Mutating a minibinder against the thioesterase YigI

The target is the bacterial medium/long-chain acyl-CoA thioesterase YigI.

Target sequence: MMEPVLEKIKEYYLEMLPFNKVLGINIDFLDYDTGDAVTSFNMTKDLIGNPIAGILHGGVTASVIDLTGGLSALISCAKFHEGKSPDVIKEKLISSATIDMRVDYLRPGKGRSFQCRSRIIRAGSRIVVAKIDLYNEKETRIATGTATYLIC

Starting binder sequence: HRREARDEAEVRVRVAPGDPDSPEAVVVANLFRLRPEPGNVTVEVRREDGSRVLVELRVTPVRPLPNVTALRLEFALPGAEAGAPVTLRVRRD

Folding the sequences together gives this model.
């Protein structure tokens, strides 16, 4: 019975956040019970920060980490409001926000395809802390981050 | 909770670019809903124009998160452009 809630989260994420379309983000995996989330996207010329080096713009890396951790936060938000009407759950998803994020850039963002992986470190009634890692297609970890989200 | 393993999955992806050593565009995907044992899969690739290609490949599991296993796919798709959307229908033995 978790599939309808996950579909609402996907709809909100893909329809209401136009930057996801600029990045070409796919949602590869969501787990309602754990809050785990996995996204992916491909390299394009629009995402390159240094055109000579051919690596991801650092801002793209941070944005993907933020957006992917946000899926974990939306799952936790939906779980906290489980049993409430769909309109109430939607209202709470919309009011969620990033309040803090740290990104460590570990290696140059080289690759053809990237995967971002989020897991919840701590979930409370008002906040979620997620740990997020970005990998390329060769399993090189390009960046790691920790983000804190407000949920209501 | 018991999770039900599947033998079929469908996913939409965009074709990834090649690199200087292998200029053909490739399909890269991780599949999370299939039974995660090593083995063979058949992939039906449907392109935007409705054409279809069958690809057979051997897959092995990867562990993208501590309690999550997926099957990784990577194969060349001749004649495809990077960024093109494709639908993959994957069936394992």

All structures here are computed, and every gain or loss of binding is a prediction rather than a measurement.

Round 1 applies V28→Y/P64→D/L65→D to the starting binder, which serves as the first reference. V28 rests on the target's S113, P64 on its R117, and L65 on its D36, R117 and R119. The set is predicted to be very harmful, and no reliable bound structure emerges. The aspartates may be poor substitutes for nonpolar packing, especially beside the target's acidic D36, but the tyrosine could equally be responsible.

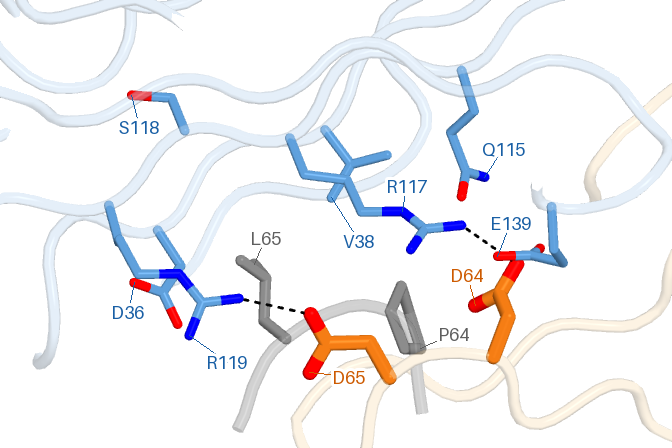
L65→D and P64→D near target D36, R117 and R119, with old side chains gray, new ones orange and target residues blue. In every panel, a dashed line is a polar contact in that particular model; only those that persist from model to model count as bonds in the text.

Round 2 tries R3→V/A16→R/P17→V/P66→E. Binder R3 forms a salt bridge with target D31 and P17 lies against target M43 and R112, while A16 and P66 only graze the surface. By the model, this variant is far less likely to bind. Its placement is uncertain, so any explanation is tentative, although an arginine at 16 would bring bulk and like charge close to target R112.

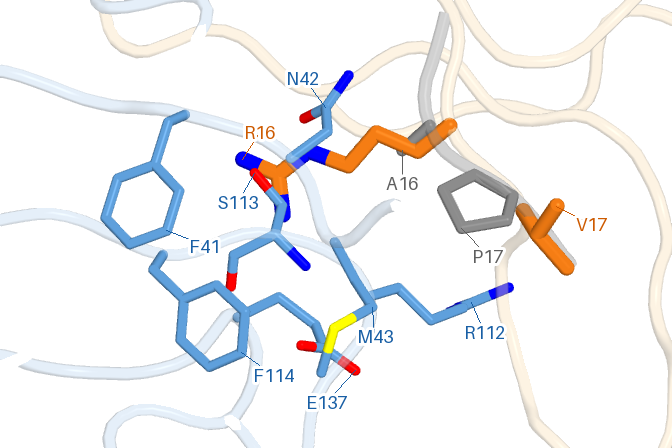
A16→R and P17→V, laid onto the reference pose near target N42, M43 and R112.

Round 3 makes the single mutation L65→W, replacing the loop leucine that contacts target D36, R117 and R119. It is predicted to be severely harmful, leaving no dependable pose. The large indole ring may simply not fit this site.

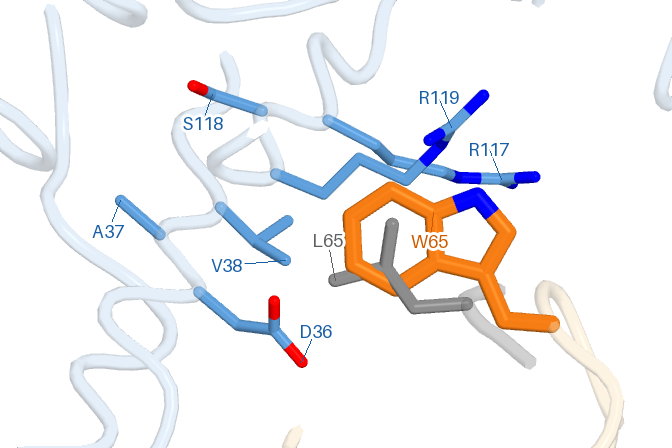
L65→W beside target D36, V38, R117 and R119.

In round 4 the mutations are V15→Y/A16→H/G18→E. V15 makes a backbone hydrogen bond to target N42, and A16 and G18 brush target R112. The variant is much less likely to bind, by the model, and again has no convincing placement. Every new side chain is larger, which suggests crowding around the end of the binder's first strand.

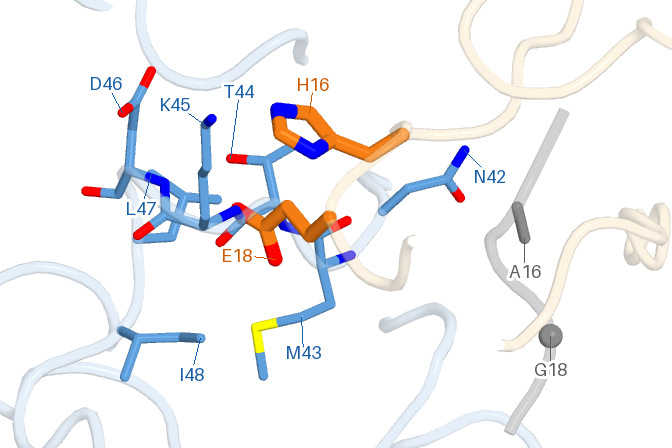
A16→H and G18→E, laid onto the reference pose near target N42, M43 and T44.

Round 5 combines P17→M/F32→H/P64→Q/V68→I. In the reference, P17 meets target M43 and R112, F32 covers target D28, F29 and V38, P64 leans on target R117, and V68 on target F29. The combination is predicted to be harmful. M17 trades R112 for T44 and H32 loses V38, while Q64 adds a hydrogen bond to target Q115 and I68 reaches D36. With gains and losses mixed, the contacts give no clear cause.

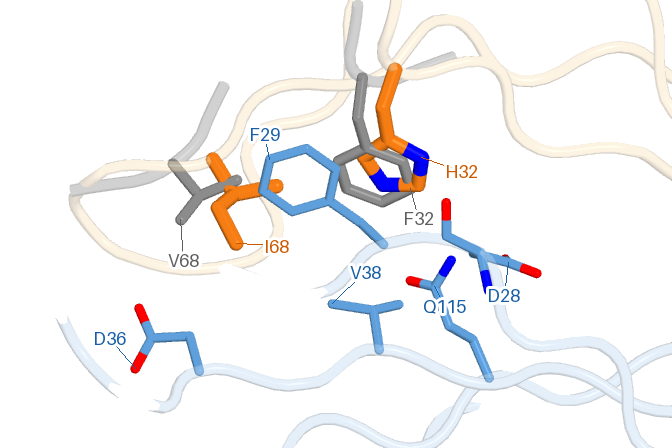
F32→H and V68→I beside target D28, F29, D36 and V38.

Round 6 tests N30→Q alone, on the binder's second strand, where the asparagine hydrogen-bonds to target Q115. The mutation is predicted to be helpful, and it becomes part of the reference. Glutamine keeps the same partner, so its extra methylene probably lets the amide reach that partner more comfortably.

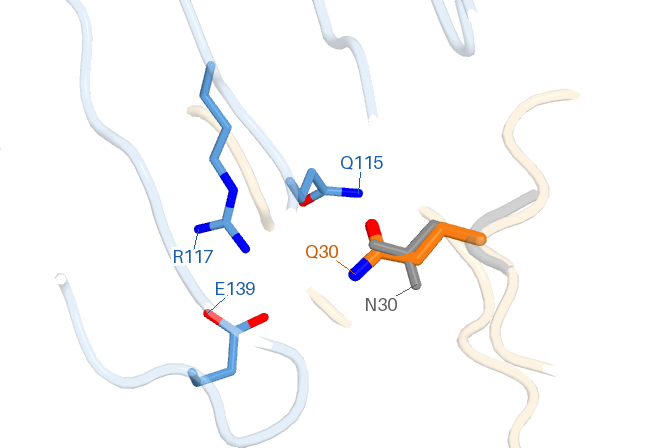
N30→Q with target Q115, R117 and E139.

Round 7 introduces A16→D at an alanine that now rests against target R112. By the model, binding becomes far less likely. D16 does form a salt bridge with R112, but binder R14 loses its backbone hydrogen bond to target N42, and binder V26 and V28 come away from target R112 and S113. The ion pair seems to come at the expense of the fit of both neighboring strands.

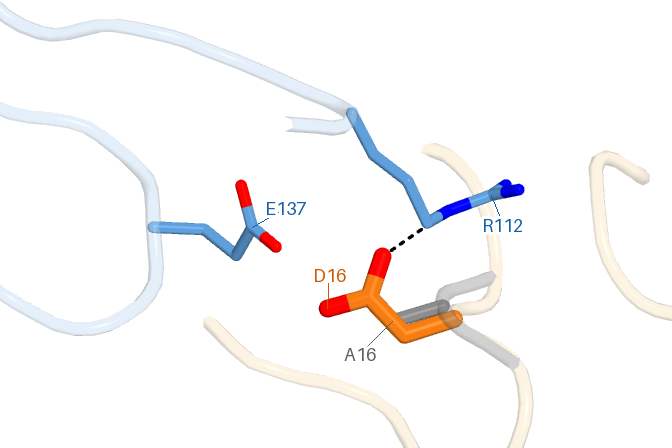
A16→D near target R112 and E137, with the old binder laid onto the new pose.

Round 8 makes P17→Q, at a loop proline that sits on target R112. This is predicted to be strongly harmful. Q17 only skims target M43 and R112, although binder A16 gains contact with target N42. In this setting, glutamine appears to give up the proline's packing and rigidity for little return.

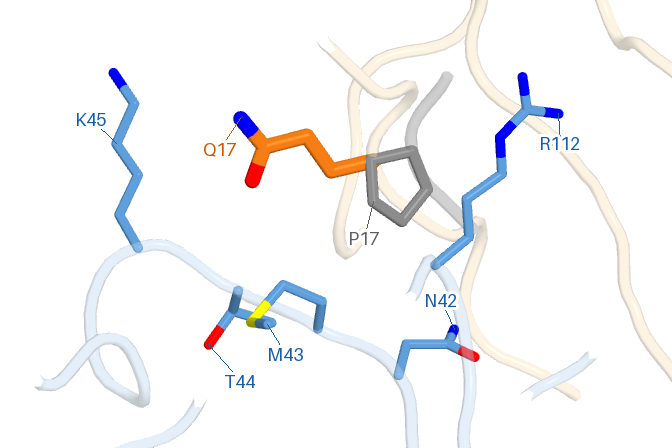
P17→Q near target N42, M43, T44 and R112.

Round 9 brings R14→K/R33→G/E74→M. R14 bonds through its backbone to target N42, R33 has no lasting contact, and E74 forms a salt bridge with target R112. The variant is more likely to bind, by the model, and all three mutations are carried forward. K14 preserves the backbone bond, and M74 lies against target E137. Binder A16 and P17 gain contact with target N42 and M43, while V26 leaves R112. Removing an acid near E137 may help, but no mutation can be credited separately.

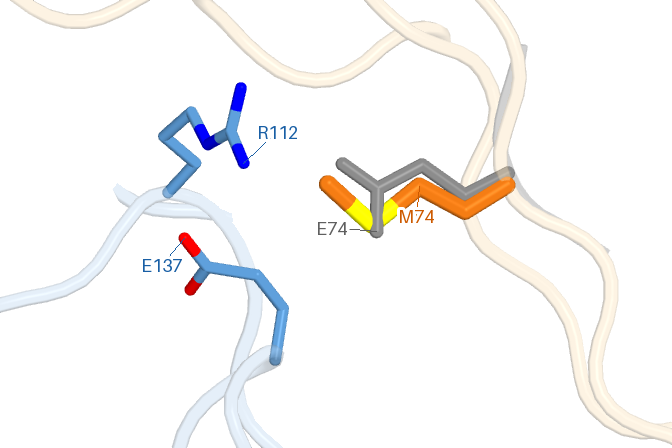
E74→M beside target R112 and E137.

Round 10 applies P17→Q/F32→A/L65→F/A70→M. P17 touches target M43 and R112, F32 touches target D28, F29 and V38, and L65 touches target D36 and R117; A70 has no steady partner. Together the mutations are predicted to be helpful, giving a new reference with a shifted pose. F65 spreads over target D36, A37, V38, R117 and S118. A32 retains only F29, and M70 takes over D28 and V38, perhaps using room that the phenylalanine vacated.

In this pose Q17 packs against target M43 and T44 and forms a backbone-to-backbone hydrogen bond with M43. Binder V15 loses its bond to target N42, but R12 gains a backbone bond to target N26, and K14 reaches the backbone of target K21 and V22. Since P17→Q was predicted to be harmful alone, its effect may depend on its surroundings, or the other mutations may outweigh its cost.

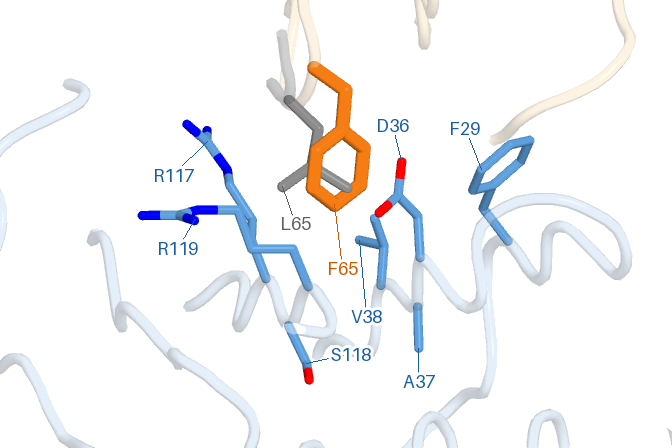
L65→F among target D36, A37, V38, R117 and S118.

Round 11 tests D21→W/S22→N/E24→K/F65→S. D21 pairs with target K110, S22 makes a backbone hydrogen bond to target R112, E24 grazes that arginine, and F65 covers the patch around target V38. The predicted harm is large. The new residues at 21, 22 and 24 hold no steady contact, and S65 hardly reaches the target. Losing both the loop's polar contacts and the ring's packing is the probable cause.

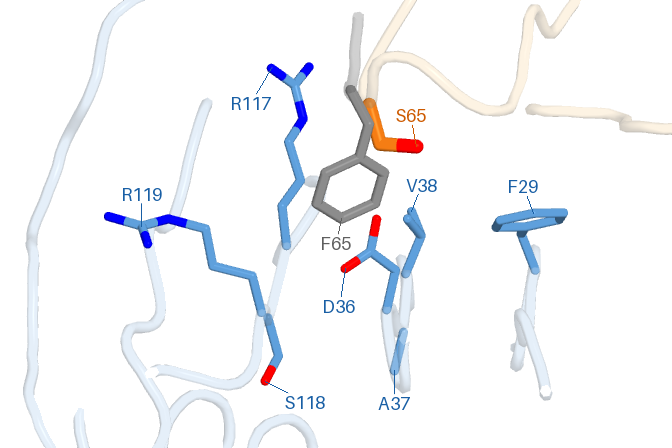
F65→S near target F29, D36, V38 and R117.

Round 12 makes K14→R/Q17→D/Q30→N/A32→F. On the target, K14 bonds to K21, V22 and N42, Q17 to M43, and Q30 to S113 and Q115, while A32 touches F29. The model rates this variant less likely to bind. R14 keeps only the N42 bond, D17 is nearly out of contact, and N30 turns to target D28. F32 recovers its original contacts, but binder R12 and V28 lose backbone bonds. The weakened hydrogen-bond network plausibly outweighs the restored packing.

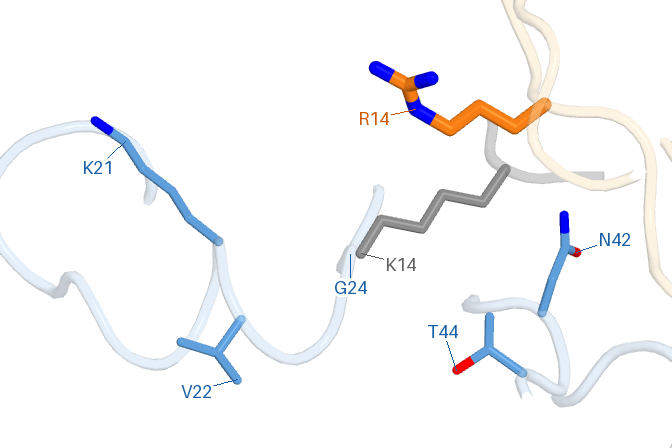
K14→R near target K21, V22, G24, N42 and T44.

In round 13 the set is E24→D/Q30→F/R63→K. E24 and R63 lightly touch target R112 and R117, respectively, and Q30 hydrogen-bonds to target S113 and Q115. The result is predicted to be harmful. D24 and K63 stay peripheral, and F30 lies on target S40 and Q115 without hydrogen bonding. Loss of the amide is the likeliest reason, though it is not tested alone.

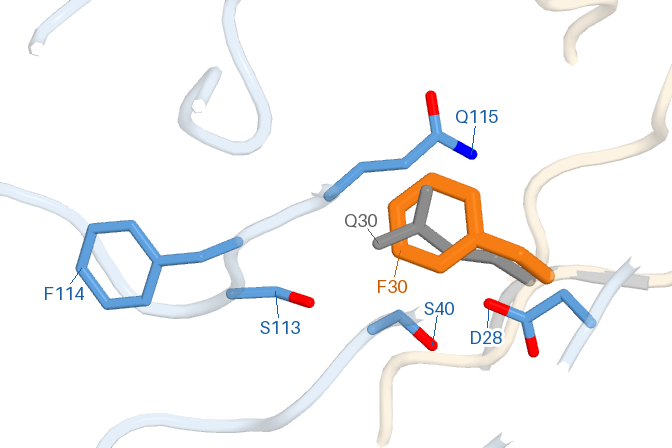
Q30→F beside target S40, S113 and Q115.

Round 14 tries R3→E/V15→F/F65→H/G83→H. R3 now forms a salt bridge with target E3, V15 and G83 skim target T44, and F65 fills its broad patch. Binding is much less likely, by the model. Positions 3, 15 and 83 lose touch with the target, and H65 holds only target D36. The pose moves, and binder K14 and D21 find salt bridges with target E15 and K45. These apparently cannot replace the lost packing and the bonds from binder R12 and K14 to target N26, K21 and V22.

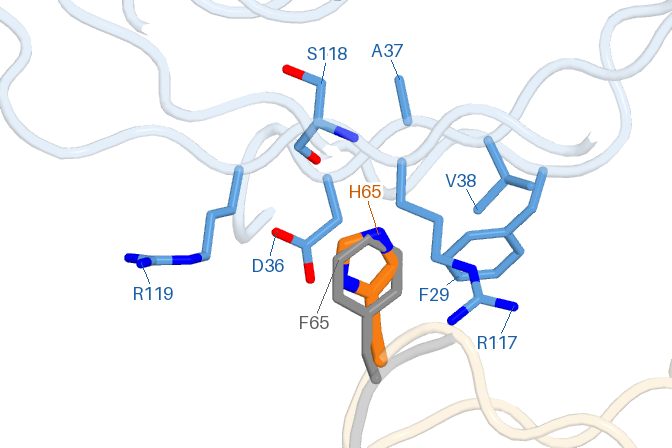
F65→H near target D36, A37, V38 and R117.

Round 15 combines A16→V/G18→M/Q30→F. A16 nestles against target N42 and R112, G18 brushes R112, and Q30 bonds to target S113 and Q115. These mutations are predicted to be very harmful. V16 retains N42, M18 lies on N42 and R112, and F30 contacts target D28, S40 and Q115. The binder shifts and again loses its bonds to target N26, K21 and V22, suggesting that the added bulk displaces the first strand.

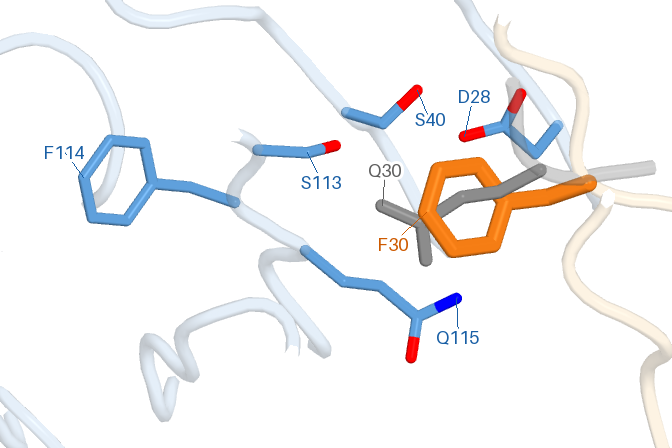
Q30→F near target D28, S40 and Q115.

Round 16 applies R3→V/F65→H/M74→I, replacing the salt bridge to target E3, the ring beside target V38 and a methionine now resting on target R112. The variant is less likely to bind, by the model. V3 makes no stable contact, and I74 just grazes target E137. H65 touches target F29 and hydrogen-bonds to target D36 but abandons the rest of the patch, while binder Q30 exchanges target S113 and Q115 for S40 as its bonding partner. The cost is probably shared among these losses.

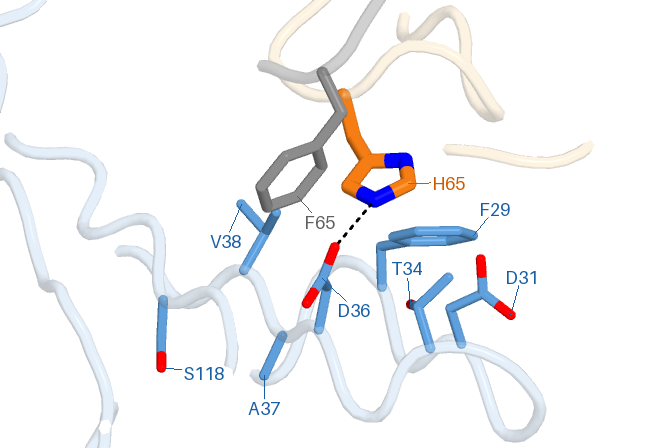
F65→H beside target F29, D36 and V38.

The best design is the one from round 10, carrying R14→K/P17→Q/N30→Q/F32→A/R33→G/L65→F/A70→M/E74→M. Its interface is confidently modelled, and it is predicted to be far more likely to bind than the starting design.

Final binder sequence: HRREARDEAEVRVKVAQGDPDSPEAVVVAQLAGLRPEPGNVTVEVRREDGSRVLVELRVTPVRPFPNVTMLRLMFALPGAEAGAPVTLRVRRD

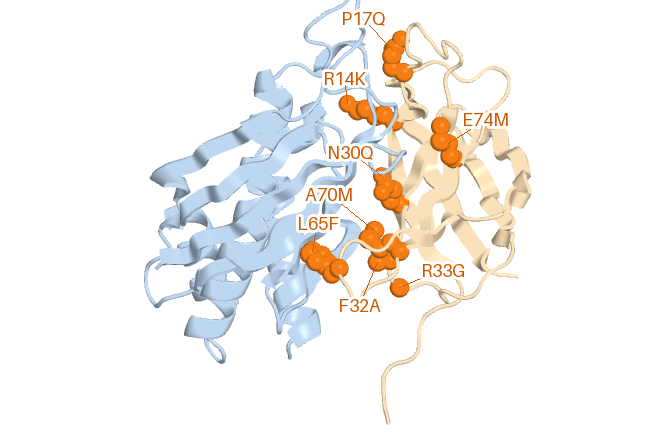
The whole final complex, with the target pale blue, the binder pale orange and side chains that differ from the start as orange spheres.

The predictions favor a binder that keeps backbone hydrogen bonds from positions 12, 14, 17 and 28 to target N26, N42 and M43, with lysine at 14 reaching the backbone of target K21 and V22. Position 16 is best left as alanine, and glutamine at 30 suits target S113 and Q115. Across target D28, F29, V38 and R117, the favored arrangement is nonpolar: phenylalanine at 65, methionine at 70 and alanine at 32. These three, like glutamine at 17, have support only as a group. Around the edges, the best design places methionine at 74 on target R112 and pairs binder R3, D21 and R72 with target E3, K110 and E139.

The predictions disfavor tryptophan or a polar residue at 65, an aromatic ring or a shorter amide at 30, and extra bulk at 15, 16 and 18, although most of these were tried alongside other mutations. They also warn against adding a salt bridge at the expense of the backbone bonds along the binder's first strand.